# Reading the interface between a minibinder and a TtsA-like protein

The starting design is a 69-residue minibinder with three helices. It rests mainly by its first and third helices against the target, a TtsA-like glycoside hydrolase family 108 domain-containing protein.

Target sequence: MLNIQDRTTEQQARQNRMKANFDKCLSMLLEHEGGYVNSKHDPGGMTNLGITQRTYNDYHGIRLDEQGMRNLTRADVEPIYKDRYWNKCKCHELPSGVDWAVFDWAVNSGTGRAAKALQKAVGAVEDGAIGSKTLALVKDTDSVSIINRMAVYRDQFYRSLSTFEHFGKGWIRRNDETREQALKMV

Starting binder: FKNRNPAEEDNLEALINTSREAYKKFGDVGVSVEEVEKILAEAHEKNLTFEEITKALQEYILSLLKKSQ

Backbone model:
């Protein structure tokens, strides 16, 4: 049996690896996001680093002005991505690679949609609530299989959308990229 | 956009992303916050499913793209 010090060291290493995965995944996600944009007709308002003014204000309970939105840094948006997407989908408890496949789709198309797809991939109840039963099934399922199934479901989702003919090439390319990146992380 | 259930919030988030892609590719196609609010309010009142909300918002965007063509 490992002594208390050995178990603590192993737990710390695991937590460090999980923290590093979020940092890596956020870096990959931000490569696809642009800088500051001010569209009068964007329902979310101004956007920077993929975070809309609406999302920022809802998260902090404030009204960030134009200058504030222009000056957003990675450090400013990191807690929002972590709390609203990564942790909400339990990505900190998912295997490496599966966490990226879920995170990227959750940011793009909603956490509930990504969560239900993960549940479908592992045969869990598709209620969008990633609990201990879902996580147990994830751990019992091959991560490469989960990633490939998630990519198929994401592809099917985009192809079902009436705007696919206008945006589909970009959507499919991002899905393919996410799948390849996730497989490399396994 | 207030008083939304999780399905409505997920779909609104997806719409915002699609709207930004439309802006990048085609410029301002006339997405109306007011019209989006009407669609979501109707969806909420009718208790539309996750997929039905997705379809309604997608048809709205498609209609705007057709007008801009």
């Amino acid at each position: 049996m490992l002594n208390i010090q050995d178990r603590t060291t192993e737990q710390q290493a695991r937590q460090n690896r999980m923290k590093a995965n979020f940092d890596k995944c956020l870096s990959m996600l931000l490569e696809h996001e642009g800088g500051y944009v001010n569209s009068k007709h964007d329902p979310g308002g101004m956007t920077n680093l993929g975070i809309t003014q609406r999302t920022y204000n809802d998260y902090h309970g404030i009204r960030l002005d134009e200058q504030g939105m222009r000056n957003l840094t990675r450090a400013d948006v990191e807690p929002i991505y972590k709390d609203r997407y990564w942790n909400k989908c339990k990505c900190h408890e998912l295997p490496s690679g599966v966490d990226w496949a879920v995170f990227d789709w959750a940011v793009n198309s909603g956490t509930g949609r990504a969560a239900k797809a993960l549940q479908k991939a592992v045969g869990a109840v598709e209620d969008g609530a990633i609990g201990s039963k879902t996580l147990a099934l994830v751990k019992d399922t091959d991560s490469v299989s989960i990633i490939n199934r998630m990519a198929v479901y994401r592809d099917q989702f985009y192809r079902s959308l009436s705007t696919f003919e206008h945006f589909g090439k970009g959507w499919i390319r991002r899905n393919d990229e996410t799948r390849e990146q996730a497989l490399k992380m396994v | 956009f207030k008083n939304r259930n999780p399905a409505e919030e997920d779909n609104l988030e997806a719409l915002i992303n699609t709207s930004r892609e439309a802006y990048k590719k085609f410029g301002d196609v006339g997405v109306s916050v007011e019209e989006v609010e009407k669609i979501l309010a109707e969806a909420h009142e009718k208790n539309l499913t996750f997929e039905e909300i997705t379809k309604a918002l997608q048809e709205y965007i498609l209609s705007l793209l057709k007008k801009s063509q």

Along helix 1, binder Asp10 hydrogen-bonds to the backbone of target Thr111 and Gly112, Ala14 lies against target Ser109, and Arg20 forms a salt bridge with target Glu33. From helix 3, binder Gln58 meets target residues 161–163, and both helices converge on target His166 and Phe167.

All structures and binding effects here are computed, and only experiments could confirm them. Each mutant is built from and compared with the reference, the best design so far.

## 1. E59D and L65I

What happens when helix 3 takes E59D and L65I together?

Prediction: The pair is far superior by the score, and this mutant becomes the reference. Binder Asp59 hydrogen-bonds to target Ser162, which the longer glutamate only grazed. Binder Ile65 packs against target His166 and Phe167, as leucine did, and binder Lys25 gains contact with that phenylalanine. Neither change can be credited alone.

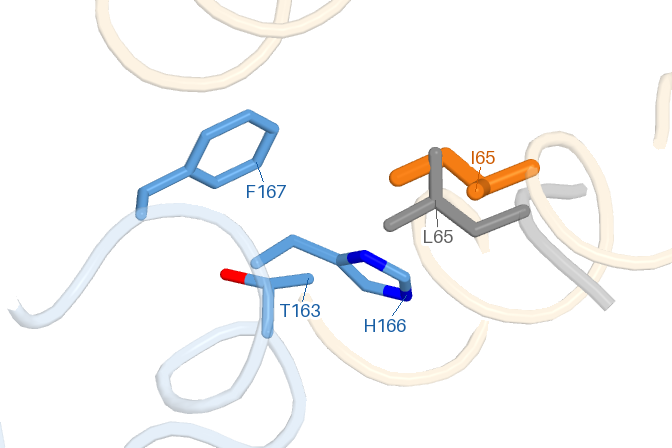
L65I beside target Thr163, His166 and Phe167, with the old side chain gray, the new one orange and target residues blue. These views use one predicted model apiece and draw its polar contacts as dashes; the discussion ignores those that don't recur across predictions.

## 2. N11Q and I16L

How does helix 1 respond to N11Q and I16L?

Prediction: Predicted affinity is lower, so the reference stays. The longer Gln11 loses the binder's hydrogen bond from this position to target Arg113. Binder Leu16 touches target Pro43, whereas isoleucine also reached Gly44. Either loss could be responsible.

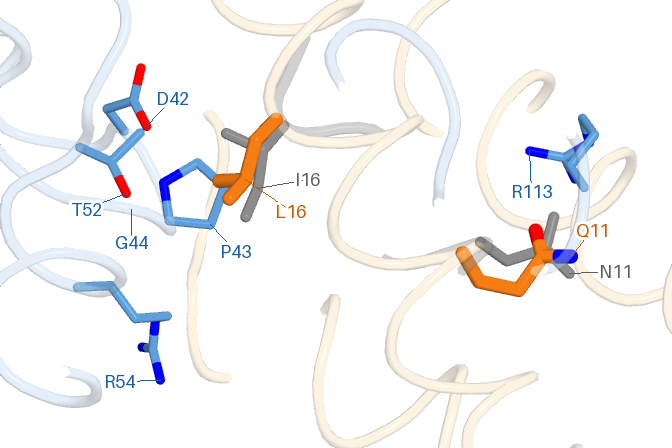
N11Q and I16L with target Pro43, Gly44, Arg54 and Arg113.

## 3. Q58S

What does Q58S, a shorter polar side chain in helix 3, do?

Prediction: It is predicted to be very harmful and is dropped. Serine still hydrogen-bonds to target Ser162 and Thr163, but lacks glutamine's packing against target Leu161. This suggests that reach matters alongside polarity.

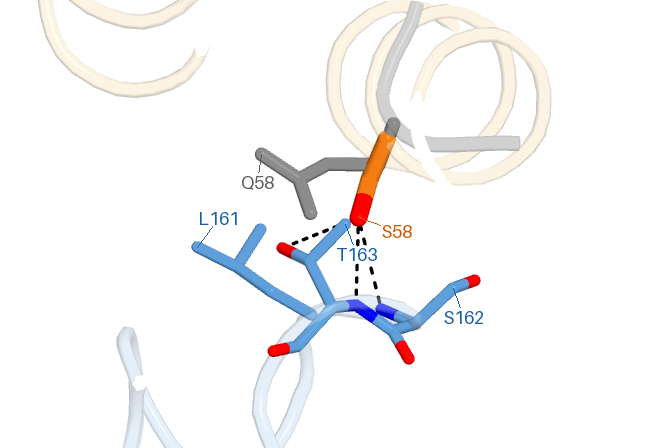
Q58S with target Leu161, Ser162 and Thr163.

## 4. Q58I

And what of a hydrophobic residue there, Q58I?

Prediction: This mutant is far inferior by the score, and glutamine stays. The binder cannot be placed reliably, so there are no new contacts to read. Isoleucine's side chain cannot hydrogen-bond to target Thr163; taken with serine, it implies a need for both length and a polar tip.

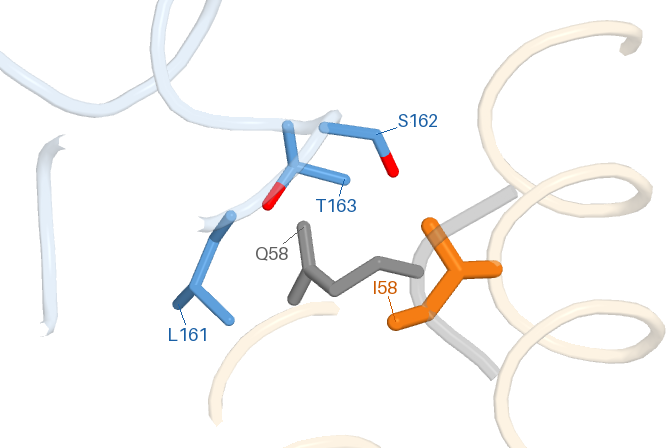
Q58I with target Leu161, Ser162 and Thr163.

## 5. I65M

How does I65M fare near the end of helix 3?

Prediction: Predicted affinity is much lower, and isoleucine is retained. Methionine meets the same target residues, His166 and Phe167, while binder Gln58 loses a hydrogen bond to the backbone of target Thr163. A flexible chain may seat the helix less well than a branched one, though the contacts hardly explain so large a drop.

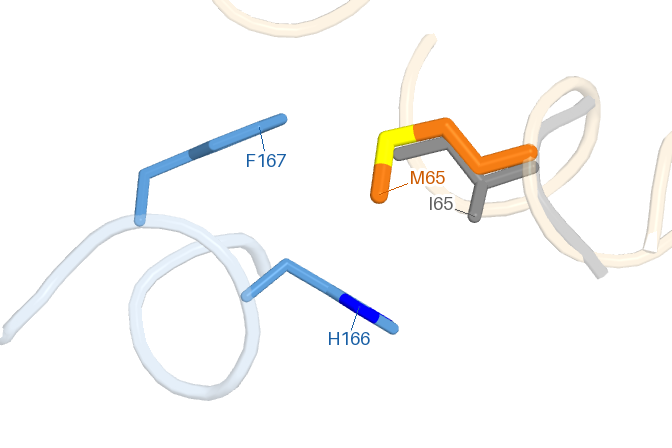
I65M with target His166 and Phe167.

## 6. K25I

What follows from K25I, which removes a charge from helix 1?

Prediction: The change is predicted to be harmful and is left behind. Isoleucine preserves contact with target Phe167 but gives up lysine's hydrogen bond to the backbone of target His166. The lysine probably does two jobs, packing with its carbon chain and bonding with its amine.

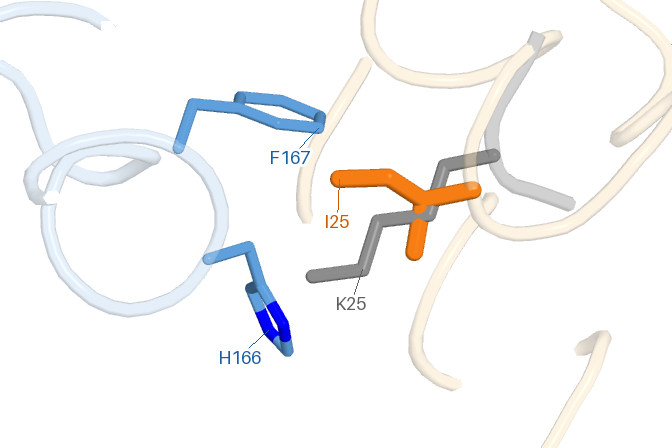
K25I with target His166 and Phe167.

## 7. F26H

What if F26H swaps one ring for another next door?

Prediction: The mutant is inferior by the score, so phenylalanine remains. Binder Phe26 spans target His166 and Phe167, while histidine reaches only the latter. The larger, less polar ring seems to cover this aromatic patch better.

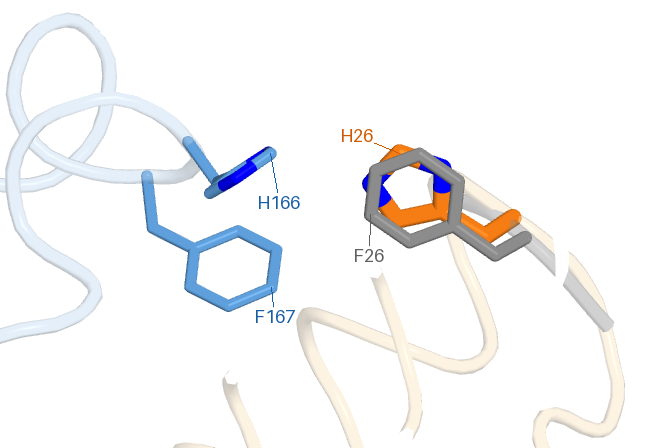
F26H with target His166 and Phe167.

## 8. I65N

How is an amide, I65N, received at the same patch?

Prediction: It is predicted to be strongly harmful and is not kept. No dependable binding arrangement emerges. Asparagine is presumably too polar to replace isoleucine against target His166 and Phe167, although methionine's result suggests that hydrophobicity alone is not enough.

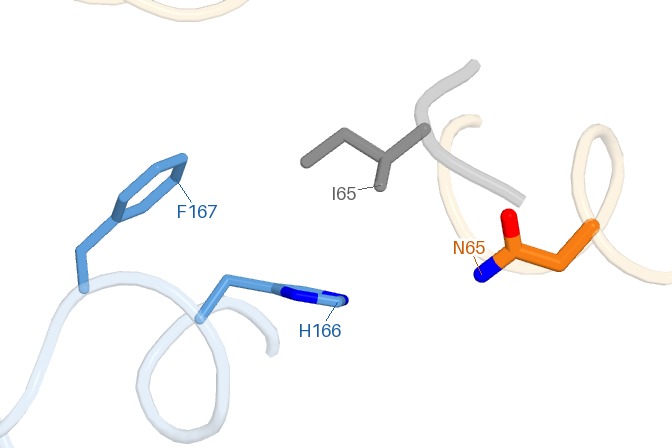
I65N, with the mutant laid onto the reference's pose, beside target His166 and Phe167.

## 9. F1N

What does F1N do at the binder's N-terminus?

Prediction: It is predicted to be harmless but no improvement, so the reference stands. Phenylalanine only brushes target Arg54, and asparagine finds no lasting partner. There appears to be little to lose here.

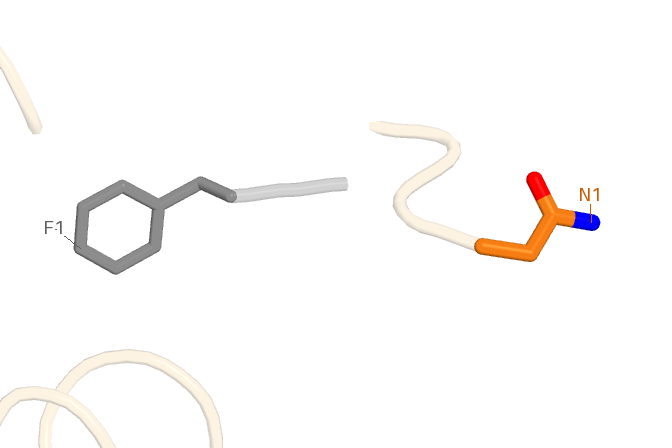
F1N, with the old binder laid onto the new pose and no target residue near enough to draw.

## 10. E21D

What comes of shortening an acid in helix 1 with E21D?

Prediction: Predicted affinity is about the same, and glutamate stays. Aspartate stops packing against target Trp171 but keeps the hydrogen bond to it and the contact with target Phe167. The extra carbon seems dispensable.

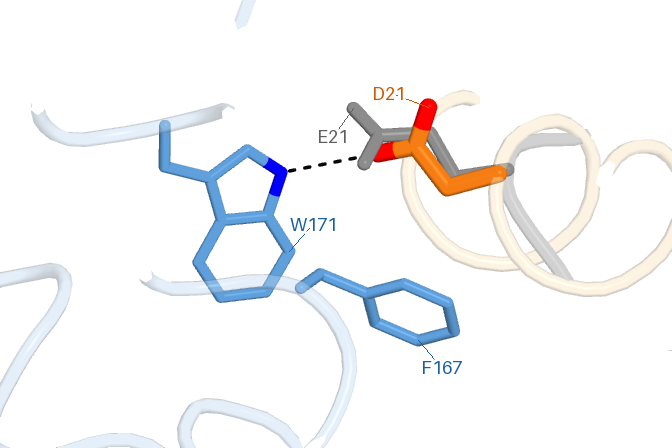
E21D with target Phe167 and Trp171.

## 11. F50D

What happens when F50D trades a ring for an acid in helix 3?

Prediction: The change is predicted to be helpful and joins the reference. Phenylalanine lay against target Arg113, whereas aspartate just skims target Lys116, and binder Asp10 gains contacts with the arginine. A negative charge may suit this basic patch, or removing the ring may let the arginine settle differently.

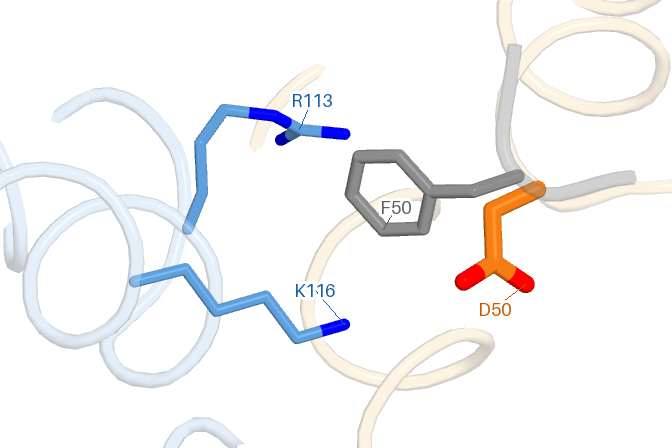
F50D with target Arg113 and Lys116.

## 12. R4L

How does R4L play out in the binder's opening loop?

Prediction: Predicted affinity is higher, making this mutant the reference. Arginine had no consistent partner, while leucine lightly touches target Arg54. Binder Leu12 regains packing against that residue, and binder Asp50 forms a salt bridge with target Arg113. The benefit may therefore be largely indirect.

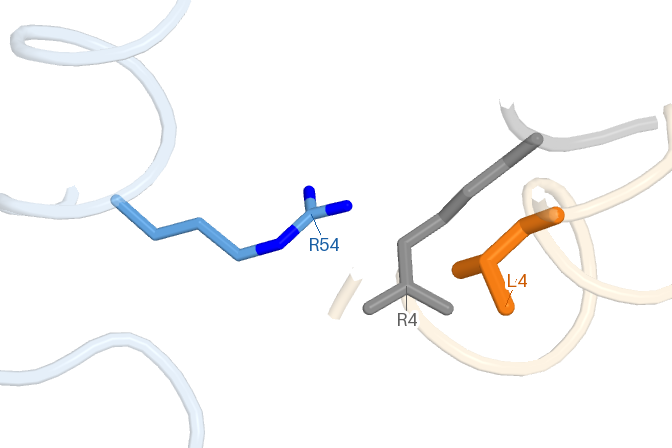
R4L with target Arg54.

## 13. A14S

What does adding a hydroxyl through A14S do in helix 1?

Prediction: The mutant is level by the score, and alanine is kept. Its packing against target Ser109 gives way to glancing contacts with target Asn108, Ser109, Arg113 and Phe157. The hydroxyl apparently fits without adding anything.

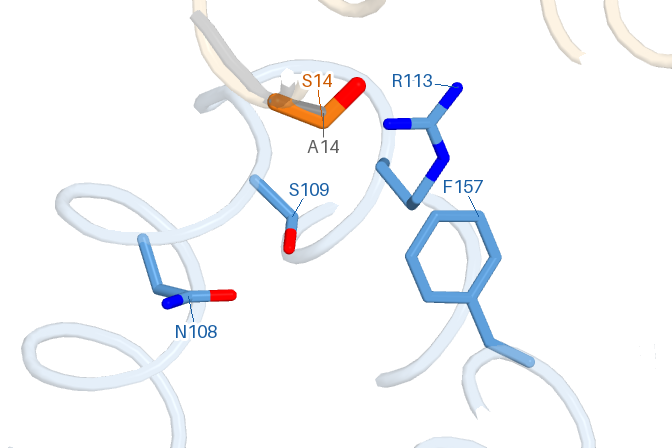
A14S with target Asn108, Ser109, Arg113 and Phe157.

## 14. L4I

What if L4I moves the side-chain branch in the opening loop?

Prediction: Predicted affinity is lower, so leucine stays. Both isomers only graze target Arg54, which leaves the result unexplained locally. Elsewhere, binder Leu12 loses contact with that arginine, and binder Asp50 shifts its salt bridge from target Arg113 to Lys116. Branching nearer the backbone might alter how the loop lies.

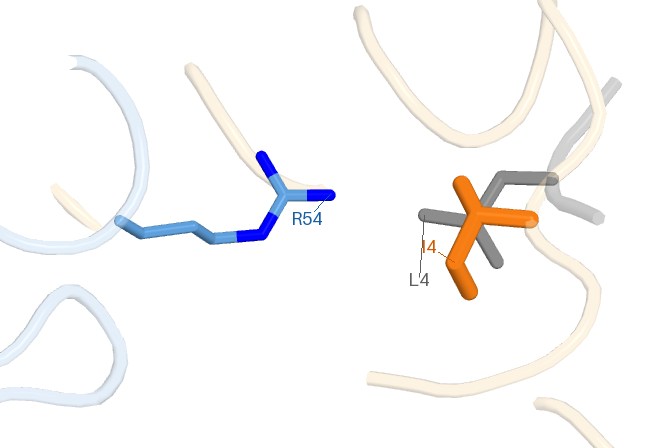
L4I with target Arg54.

## 15. E21Y

How does helix 1 take a large aromatic residue, E21Y?

Prediction: The change is predicted to be harmless, with no gain to carry forward. In this reference, binder Glu21 packs only against target Phe167; tyrosine adds target Gly170 and Trp171. Touching more residues does not necessarily improve a design.

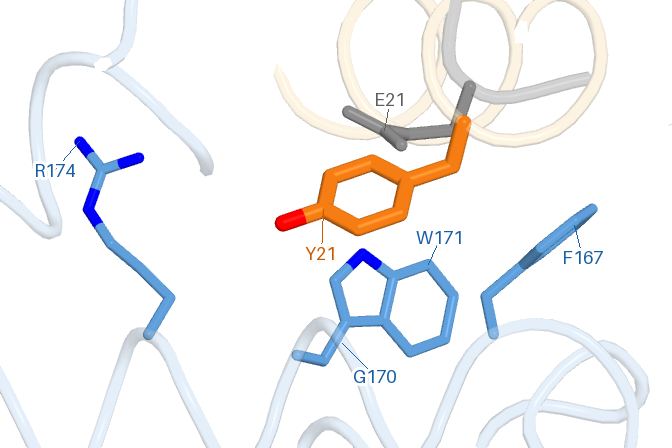
E21Y with target Phe167, Gly170, Trp171 and Arg174.

## 16. A14G

What follows when A14G removes a methyl group from helix 1?

Prediction: The mutant is far inferior by the score and is set aside. Alanine's packing against target Ser109 dwindles to faint contacts with target residues 108–110. Since serine is tolerated, a small side chain probably helps by filling space or by steadying the helix, which glycine tends to loosen.

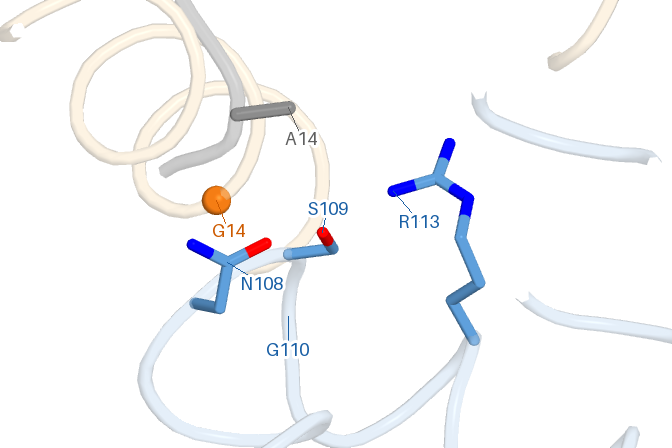
A14G with target Asn108, Ser109, Gly110 and Arg113.

## 17. D10A

What does D10A, removing a carboxylate early in helix 1, do?

Prediction: Predicted affinity is much lower, and aspartate is retained. Binder Asp10 hydrogen-bonds to the backbone of target Thr111, Gly112 and Arg113, whereas alanine merely brushes target Gly110. Binder Glu13 also loses packing. The carboxylate likely caps exposed backbone NH groups at the start of a target helix, which a methyl cannot do.

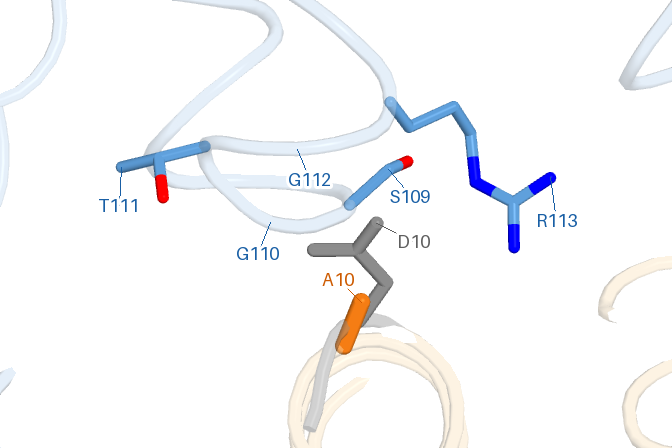
D10A with target Ser109, Gly110, Thr111, Gly112 and Arg113.

## The resulting design and the target's preferences

The best design overall carries R4L, F50D, E59D and L65I. It is far superior to the start by the score, and its interface is predicted with confidence.

Final binder: FKNLNPAEEDNLEALINTSREAYKKFGDVGVSVEEVEKILAEAHEKNLTDEEITKALQDYILSLIKKSQ

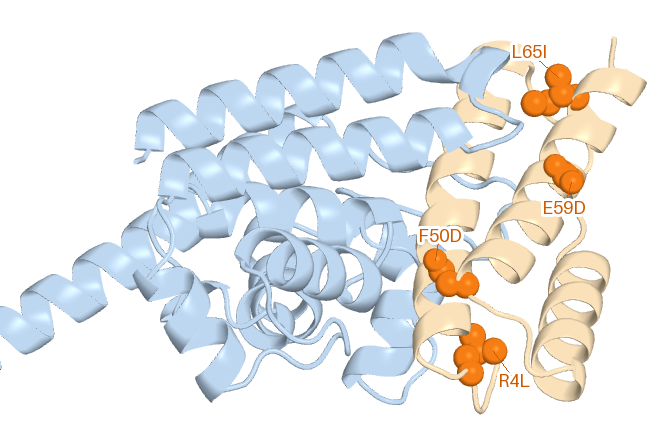
The whole final complex, with the target pale blue, the binder pale orange and side chains that differ from the start as orange spheres.

The predictions favor a binder anchored in three places. At target residues 109–113, they favor an aspartate at binder position 10 to bond with the backbone, and a small residue, alanine or serine, at 14. At target residues 161–163, they favor the long, polar binder Gln58. Around target His166 and Phe167, they favor binder Lys25 for packing and hydrogen bonding, aromatic Phe26 and branched Ile65, whose gain over leucine cannot be separated from that of binder Asp59.

At the edges, the predictions prefer binder Asp50 near target Arg113 and Lys116, and binder Leu4 near target Arg54, while binder positions 1 and 21 tolerate the changes tried. They argue most strongly against alanine at binder position 10, glycine at 14, serine or isoleucine at 58, and methionine or asparagine at 65.